# A helical minibinder against a HigA antidote protein

An arginine in a loop near the N terminus marks one end of this binding site. Its long side chain offers a binder both a nonpolar stem and a positively charged tip. Beyond it lie a helical surface rich in methionine and leucine and a short polar loop. The target is a HigA-family addiction module antidote protein from a Rhodospirillales bacterium, and the sequence used may be a single domain of it.

Target sequence: MSRKSRRPTPPGIMLRDMYLKPRRITVTAFAAAVGCSRKHMSDIINDRARLDAVLAARIARVLGTSTVLWLNLQAGLDAFDGEQAIKRWKPSVTFGADGKKALVK

The starting binder had 89 residues and met the site with two helices.

Starting sequence: MSEELRELKKILKDLKKAYDEMTKSFFKIQKRVMALSIEAEKTNPKLAKRLHKLLEILIQANLEGQKSLNDQIDEVEELIEIVEEEEAQ

Here is the predicted structure of the unmutated complex.
């Protein structure tokens, strides 16, 4: 697994280990069921591609889950990765609740 | 190293361990629930449907826990940086 320490579980890992492997569903068969290429499904499973909302909805329908389950997993990952990417970035300006901007030191 | 810095680093280490242990524990529970739902599908489909719902709840709960622990880790990391900067001056 090539995940960073403390990175949330990606949706592809949850899909593979919790839904596909226990039911012995192959990546090829699942990709066909949701209407995407095997390569794209493999990229989702191996955390090389983001899971978009349309594919998340198809996954949900095929597996009988909610759509939001998959979207929340992806959002958690996006939030973590985004915060890591801007770890050393500082805004020069912020805005308070009254709409007034404040300089950041 | 100051006492404050030493204690903050211990807290950070413990929070990271808590994250890993929670993630492992939830994954183990989730696997058990999925296995049970597969067995129940054959003889008790109403139970199987309820177990699928439970599985989603568990997955969501772990995700929320991961976010919460990461927020705690981030806050402690920021506190460590503040103390280190103050001690370097």

Nothing here was measured: every structure and every effect is a prediction. Each mutant was made from, and compared with, the best design up to that point, called the parent. All substitutions are in the binder.

## The Pro22 edge and the Ser66 loop

With I38F, predicted affinity fell. In the parent, Ile38 of helix 1 rested against the target's Pro22 and Arg23, but the mutant could not be placed on the target with confidence. A phenyl ring may be too bulky for this edge, although the uncertain structure leaves that unconfirmed. Ile38 was retained.

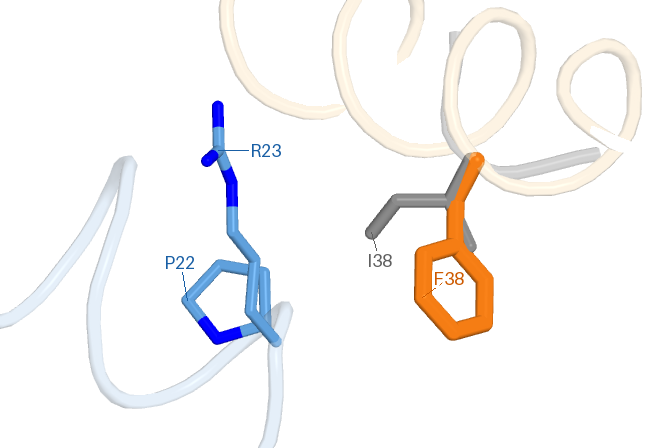
The I38F substitution beside target Pro22 and Arg23, with the old side chain gray, the new one orange and target residues blue. Each close-up shows one of several predicted models, with close polar atoms joined by dashes; the text follows the consensus of the predictions, so the two can differ.

The double mutant E56D/Q60E was expected to reduce affinity greatly. In helix 2, Glu56 had lain against target Thr65 and Leu69 and hydrogen-bonded to the backbone and side chain of Ser66, while Gln60 had hydrogen-bonded to target Asn72. No reliable complex emerged. Aspartate shortens the reach toward the loop, and glutamate replaces a hydrogen-bond donor with a charge, so either could have been responsible. Neither was kept.

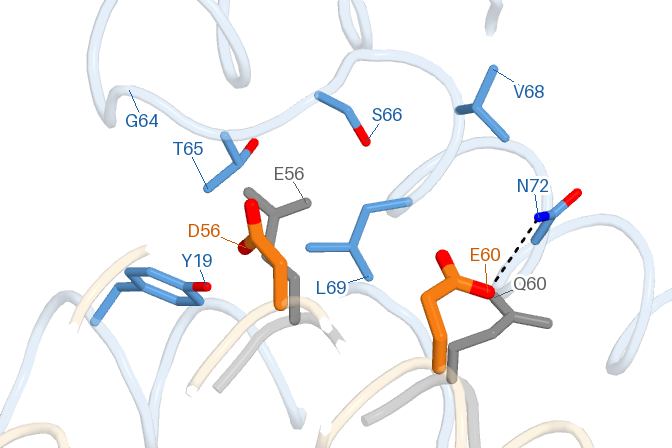
E56D/Q60E near target Thr65, Ser66, Leu69 and Asn72.

## The N-terminal loop and the nonpolar centre

Y19W raised predicted affinity. The binder's Tyr19, in helix 1, had touched target Arg6 and hydrogen-bonded to the backbone of Arg6 and Arg7. Tryptophan gave up those bonds and lay against both arginines, while binder Gln66 gained hydrogen bonds to the backbone and side chain of target Thr9. A broad indole ring suits the long side chain of arginine, and this packing, together with the new bonds to Thr9, probably outweighed the loss. The mutant became the parent.

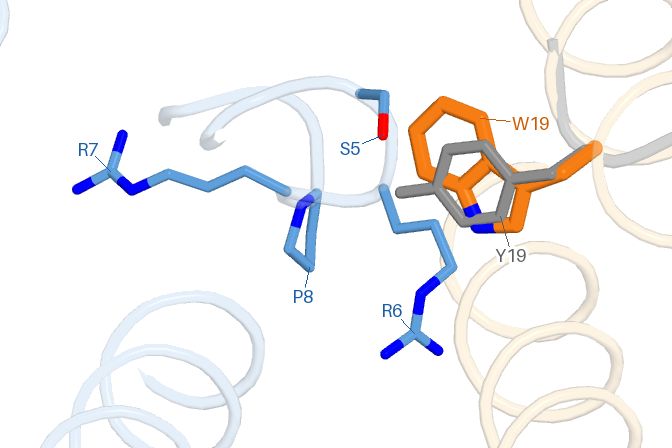
Y19W beside target Ser5, Arg6, Arg7 and Pro8.

For L55K, predicted affinity dropped steeply. Leu55 of helix 2 had sat against the target's Tyr19, and the lysine mutant had no dependable binding geometry. Burying a charge requires stripping away its water, a cost that this largely nonpolar patch probably could not repay. Leucine stayed.

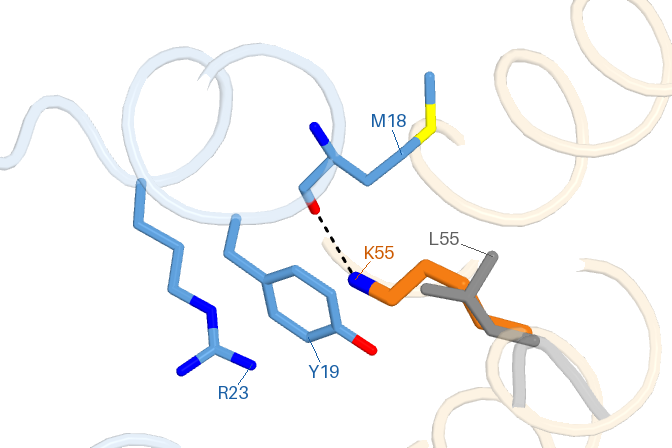
L55K near target Met18, Tyr19 and Arg23.

F27D/E77I was expected to lower affinity sharply and was discarded. Phe27 of helix 1 had covered target Thr9, Met14 and Met18, whereas Glu77 of helix 2 only grazed Arg6. The mutant's position on the target was uncertain. Putting a small acid against methionines seems the likelier cause, but the substitutions were not tested separately.

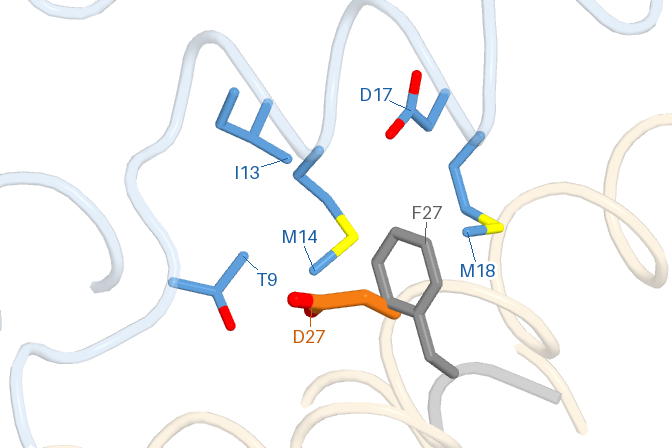
F27D, with the mutant laid onto the earlier design's pose, near target Thr9, Met14, Asp17 and Met18.

F27L/L55F also brought a large fall in predicted affinity. It exchanged the ring lying on target Thr9, Met14 and Met18 with the leucine lying on target Tyr19, and no trustworthy complex resulted. Because the binder's composition was unchanged, the result suggests that the placement of nonpolar bulk mattered. The parent stood.

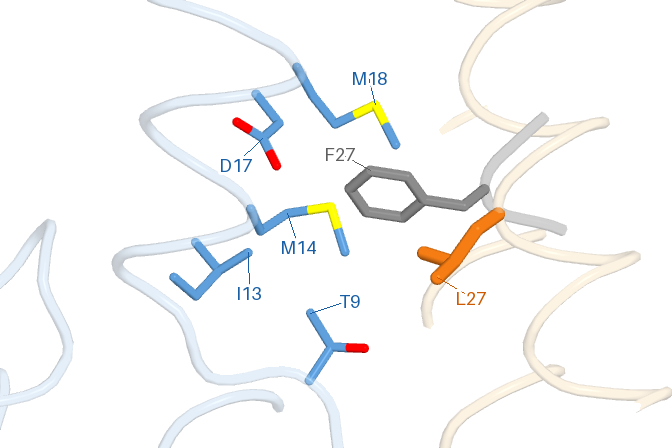
F27L from the F27L/L55F mutant, near target Thr9, Ile13, Met14 and Met18.

With E56Y/E77M, predicted affinity was much lower, and the pair was dropped. The mutant could not be docked reliably. Glu77 had little contact to lose, so suspicion falls on position 56, where a rigid tyrosine may have been unable to copy the fit of glutamate against target Thr65, Ser66 and Leu69.

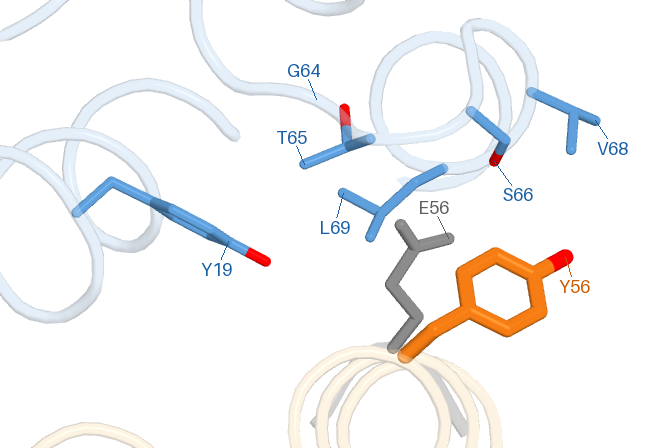
E56Y beside target Thr65, Ser66 and Leu69.

F27E/L63F was expected to reduce affinity severely. It put a charge in place of the ring covering the target's methionines and enlarged Leu63, which had lain against target Asn72 and Leu73 from helix 2. The binding geometry became uncertain. Either a buried acid or crowding could account for this, and both substitutions were set aside.

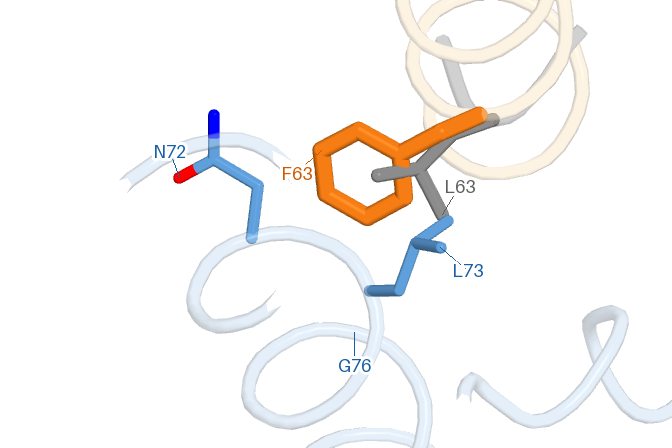
L63F beside target Asn72, Leu73 and Gly76.

## The flanks of the centre and the binder's loop

Q30M/E56Q was expected to enhance affinity. In helix 1, Gln30 had touched target Met18, and Met30 reached Met14 as well. Gln56 kept the contacts with target Thr65 and Leu69 and the hydrogen bond to the Ser66 backbone, losing the bond to its side chain. Binder His52 traded its hydrogen bond with target Arg23 for one with Tyr19 and settled against Tyr19 and Gly64, while binder Met34 and Ile59 lost contact with that tyrosine.

Broader nonpolar cover at position 30 may have helped, as may removing a charge at position 56 without shortening the side chain. The credit cannot be divided, and both substitutions passed into the new parent.

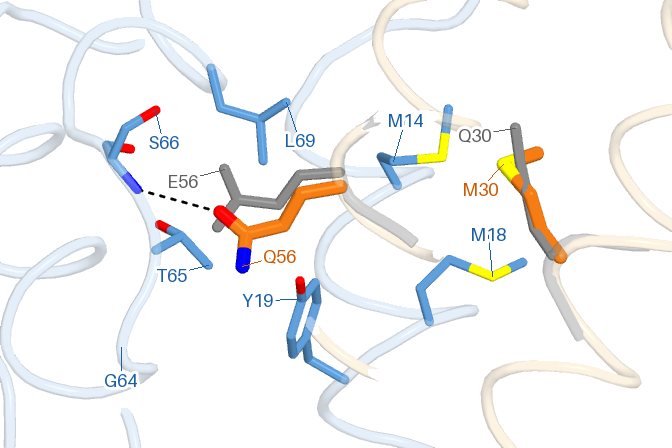
Q30M/E56Q near target Met14, Met18, Thr65, Ser66 and Leu69.

N44D left predicted affinity essentially unchanged. Position 44 lies in the loop between the binder's helices, and neither asparagine nor aspartate made a lasting contact with the target. The added charge evidently had no partner, and it was not adopted.

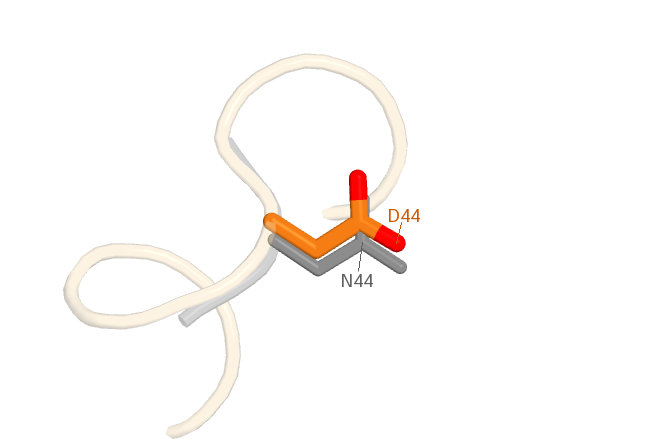
N44D, with no target residue close enough to be drawn.

## Around Arg6

Predicted affinity declined with W19D/Q60L. Asp19 replaced the ring's packing on target Arg6 and Arg7 with salt bridges to Arg3 and Arg6. Leu60 touched target Leu69 and Asn72 but could not retain the hydrogen bond to Asn72. Binder Asp20 and Thr23 also picked up Arg6, while Asn70 lost its hydrogen bonds to that arginine and Ile73 lost contact with it. Exposed salt bridges compete with water and may have been poor compensation, although the effect of Leu60 cannot be separated out. The parent was kept.

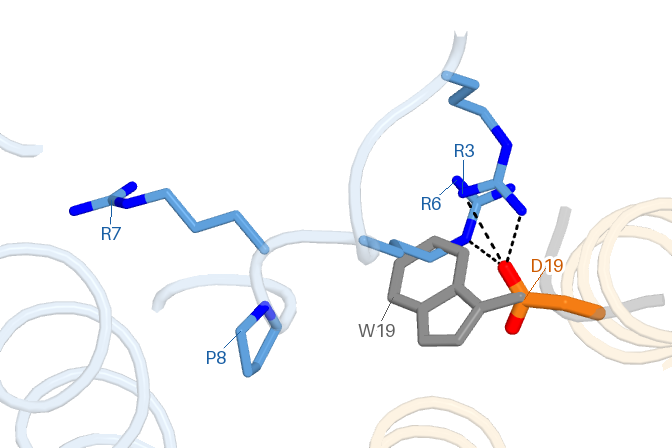
W19D near target Arg3, Arg6, Arg7 and Pro8.

W19E/F27N caused a steep drop in predicted affinity and was rejected. It removed both the ring on the target's arginines and the ring on its methionines, leaving no credible complex. Glutamate complements arginine in charge, but these polar side chains probably could not replace so much packing surface.

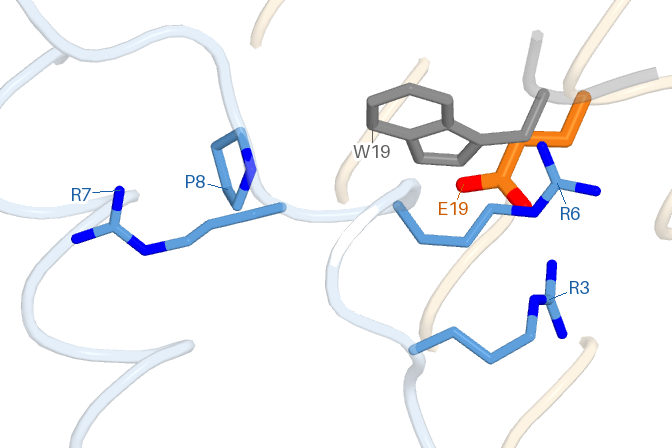
W19E near target Arg3, Arg6, Arg7 and Pro8.

E41Q/N70E was expected to reduce affinity. In helix 1, Gln41 lost the salt bridge that Glu41 had made with target Arg23. In helix 2, Glu70 paired with target Arg3 and Arg6, whereas Asn70 had hydrogen-bonded to Arg6, including its backbone, and touched Phe80. The bonds from binder Gln66 to target Thr9 and the salt bridge from binder Asp74 to Arg6 disappeared, and binder Lys16 came close to the like charge of Arg6. The new ion pairs apparently did not offset the losses at both ends of the site, and neither substitution was kept.

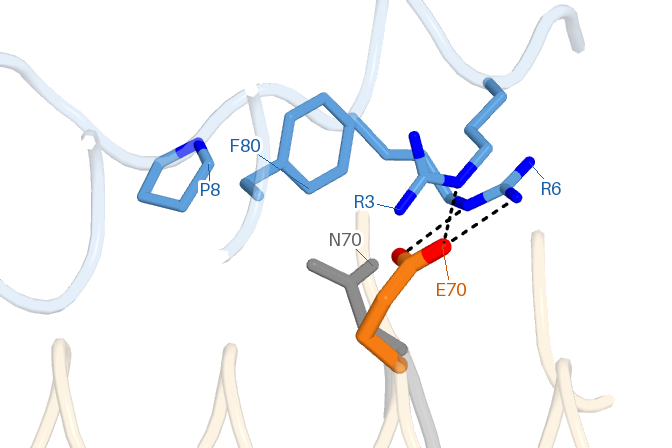
N70E near target Arg3, Arg6, Pro8 and Phe80.

## Across the helical face

L55I/Q56S lowered predicted affinity markedly, so the parent remained. No reliable complex was found. Isoleucine branches closer to the backbone than leucine and may have fitted differently against target Tyr19. Serine is probably too short to lie along Thr65 and Leu69 while reaching the Ser66 backbone, as Gln56 had done.

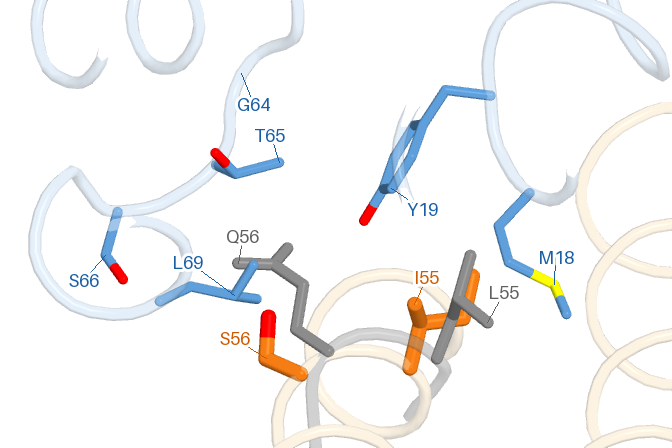
L55I/Q56S near target Met18, Tyr19, Thr65, Ser66 and Leu69.

With S37N/I38P, predicted affinity fell. Ser37 had made no persistent contact, and Asn37 merely brushed target Arg23. Pro38 lost the hold of isoleucine on Pro22 and Arg23, and the salt bridge from binder Glu41 to Arg23 vanished, although binder Met34 gained contact with target Met18. Proline lacks a backbone hydrogen-bond donor and may have disturbed this end of helix 1. The pair was not carried forward.

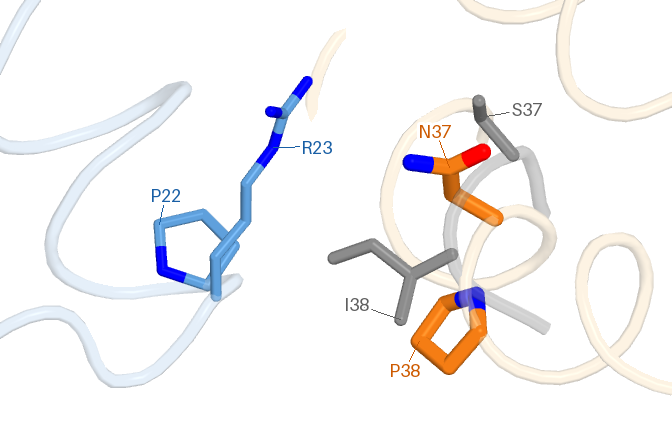
S37N/I38P beside target Pro22 and Arg23.

W19Y/Q56D was expected to reduce affinity greatly and was abandoned. It gave up the indole on target Arg6 and Arg7 and the glutamine at the Ser66 loop, and the complex became unreliable. Tyrosine at binder position 19 had supported a well-defined interface in the starting design, whereas aspartate at 56 had already accompanied a large predicted loss. The short acid is therefore the stronger suspect.

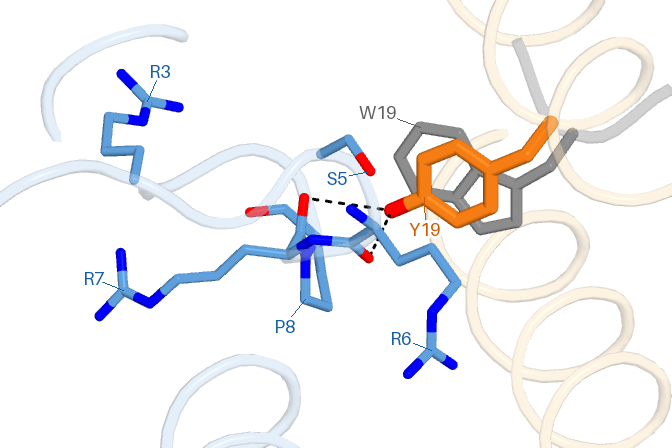
W19Y near target Arg3, Ser5, Arg6, Arg7 and Pro8.

For I59R, predicted affinity fell sharply. Ile59 of helix 2 had nestled among target Met14, Leu69 and Leu73, and the arginine mutant could not be positioned with confidence. This nonpolar hollow probably offered neither room nor a partner for a long, charged side chain. Isoleucine was retained.

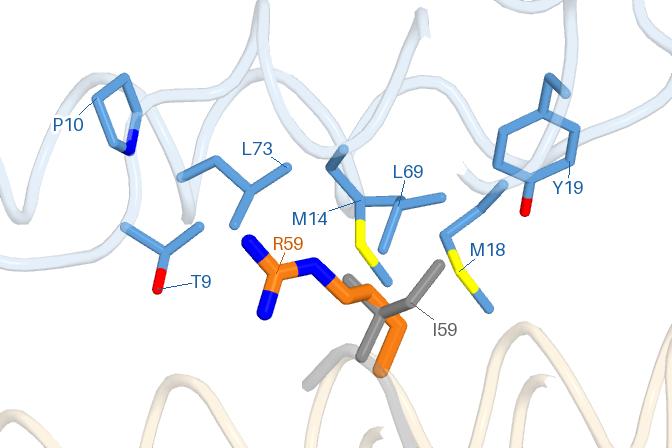
I59R among target Met14, Met18, Tyr19, Leu69 and Leu73.

M34R was expected to enhance affinity. Met34 of helix 1 had touched only target Pro22. Arg34 kept that contact, lay against target Tyr19 and hydrogen-bonded to the backbone of Met18, although it came near the like charge of Arg23. Elsewhere, binder Phe27 gained contact with target Ile13, and the backbone of binder Asn70 lost a hydrogen bond to Arg6. Here the arginine's stem could pack while its tip found an acceptor, which probably outweighed the repulsion. This mutant became the parent.

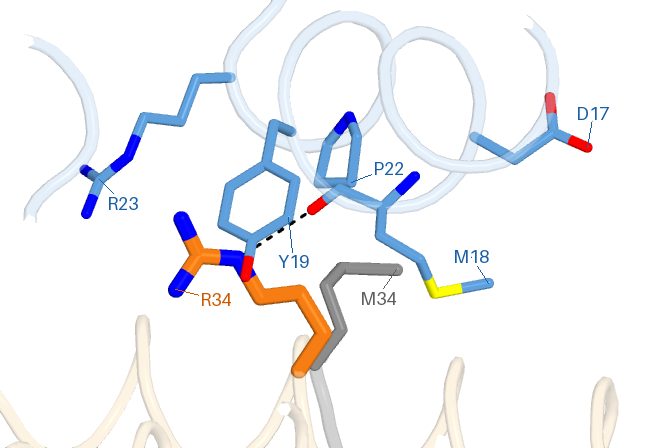
M34R near target Met18, Tyr19, Pro22 and Arg23.

F27L, made alone, lowered predicted affinity. Phe27 had spanned target Thr9, Ile13, Met14 and Met18, but leucine reached only Met14. The patch seems to need a broad side chain as well as a nonpolar one, consistent with the losses in every earlier mutant lacking this ring. Phe27 stayed.

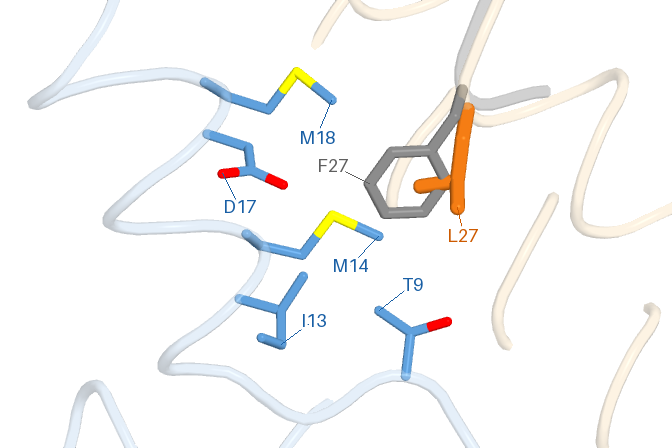
F27L near target Thr9, Ile13, Met14 and Met18.

## What the target wants from a binder

The best design was Y19W/Q30M/M34R/E56Q, with a confidently modelled interface and a predicted affinity far above that of the starting binder.

Final sequence: MSEELRELKKILKDLKKAWDEMTKSFFKIMKRVRALSIEAEKTNPKLAKRLHKLLQILIQANLEGQKSLNDQIDEVEELIEIVEEEEAQ

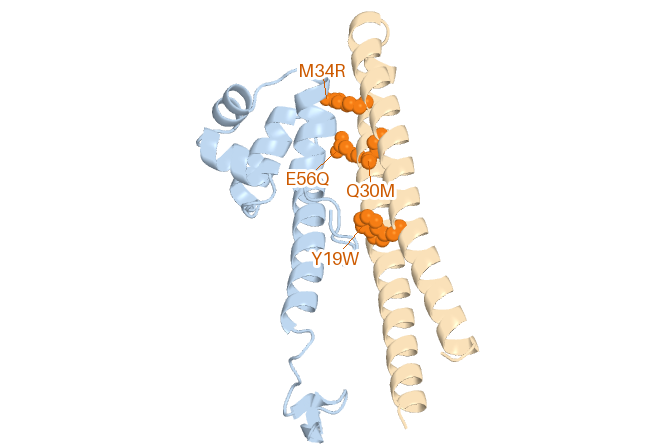
The final complex, with the target pale blue, the binder pale orange and the side chains that differ from the start shown as orange spheres.

The predictions favor a closely fitted nonpolar centre. The binder's Phe27 covers the patch around target Met14 and Met18, with Leu55 beside Met18 and Ile59 among Met14, Leu69 and Leu73. Met30 and Leu63 extend this surface, although neither was tested alone.

At the target's N-terminal loop, the predictions favor tryptophan at binder position 19 against Arg6 and Arg7, supported by the neutral amides of Gln66 and Asn70. At the Ser66 loop, position 56 appears to need the length of glutamine or glutamate, with Gln60 nearby bonding to target Asn72. At the Pro22 edge, arginine is favored at position 34, alongside Ile38 and the Glu41 salt bridge to target Arg23.

The predictions argue against charges at binder positions 55 and 59, smaller or polar side chains at 27, and phenylalanine at 38. With less certainty, because they came in pairs, they also disfavor short or aromatic residues at 56, proline at 38, and acids at 19 or 70, even where those acids can form salt bridges with the target's arginines.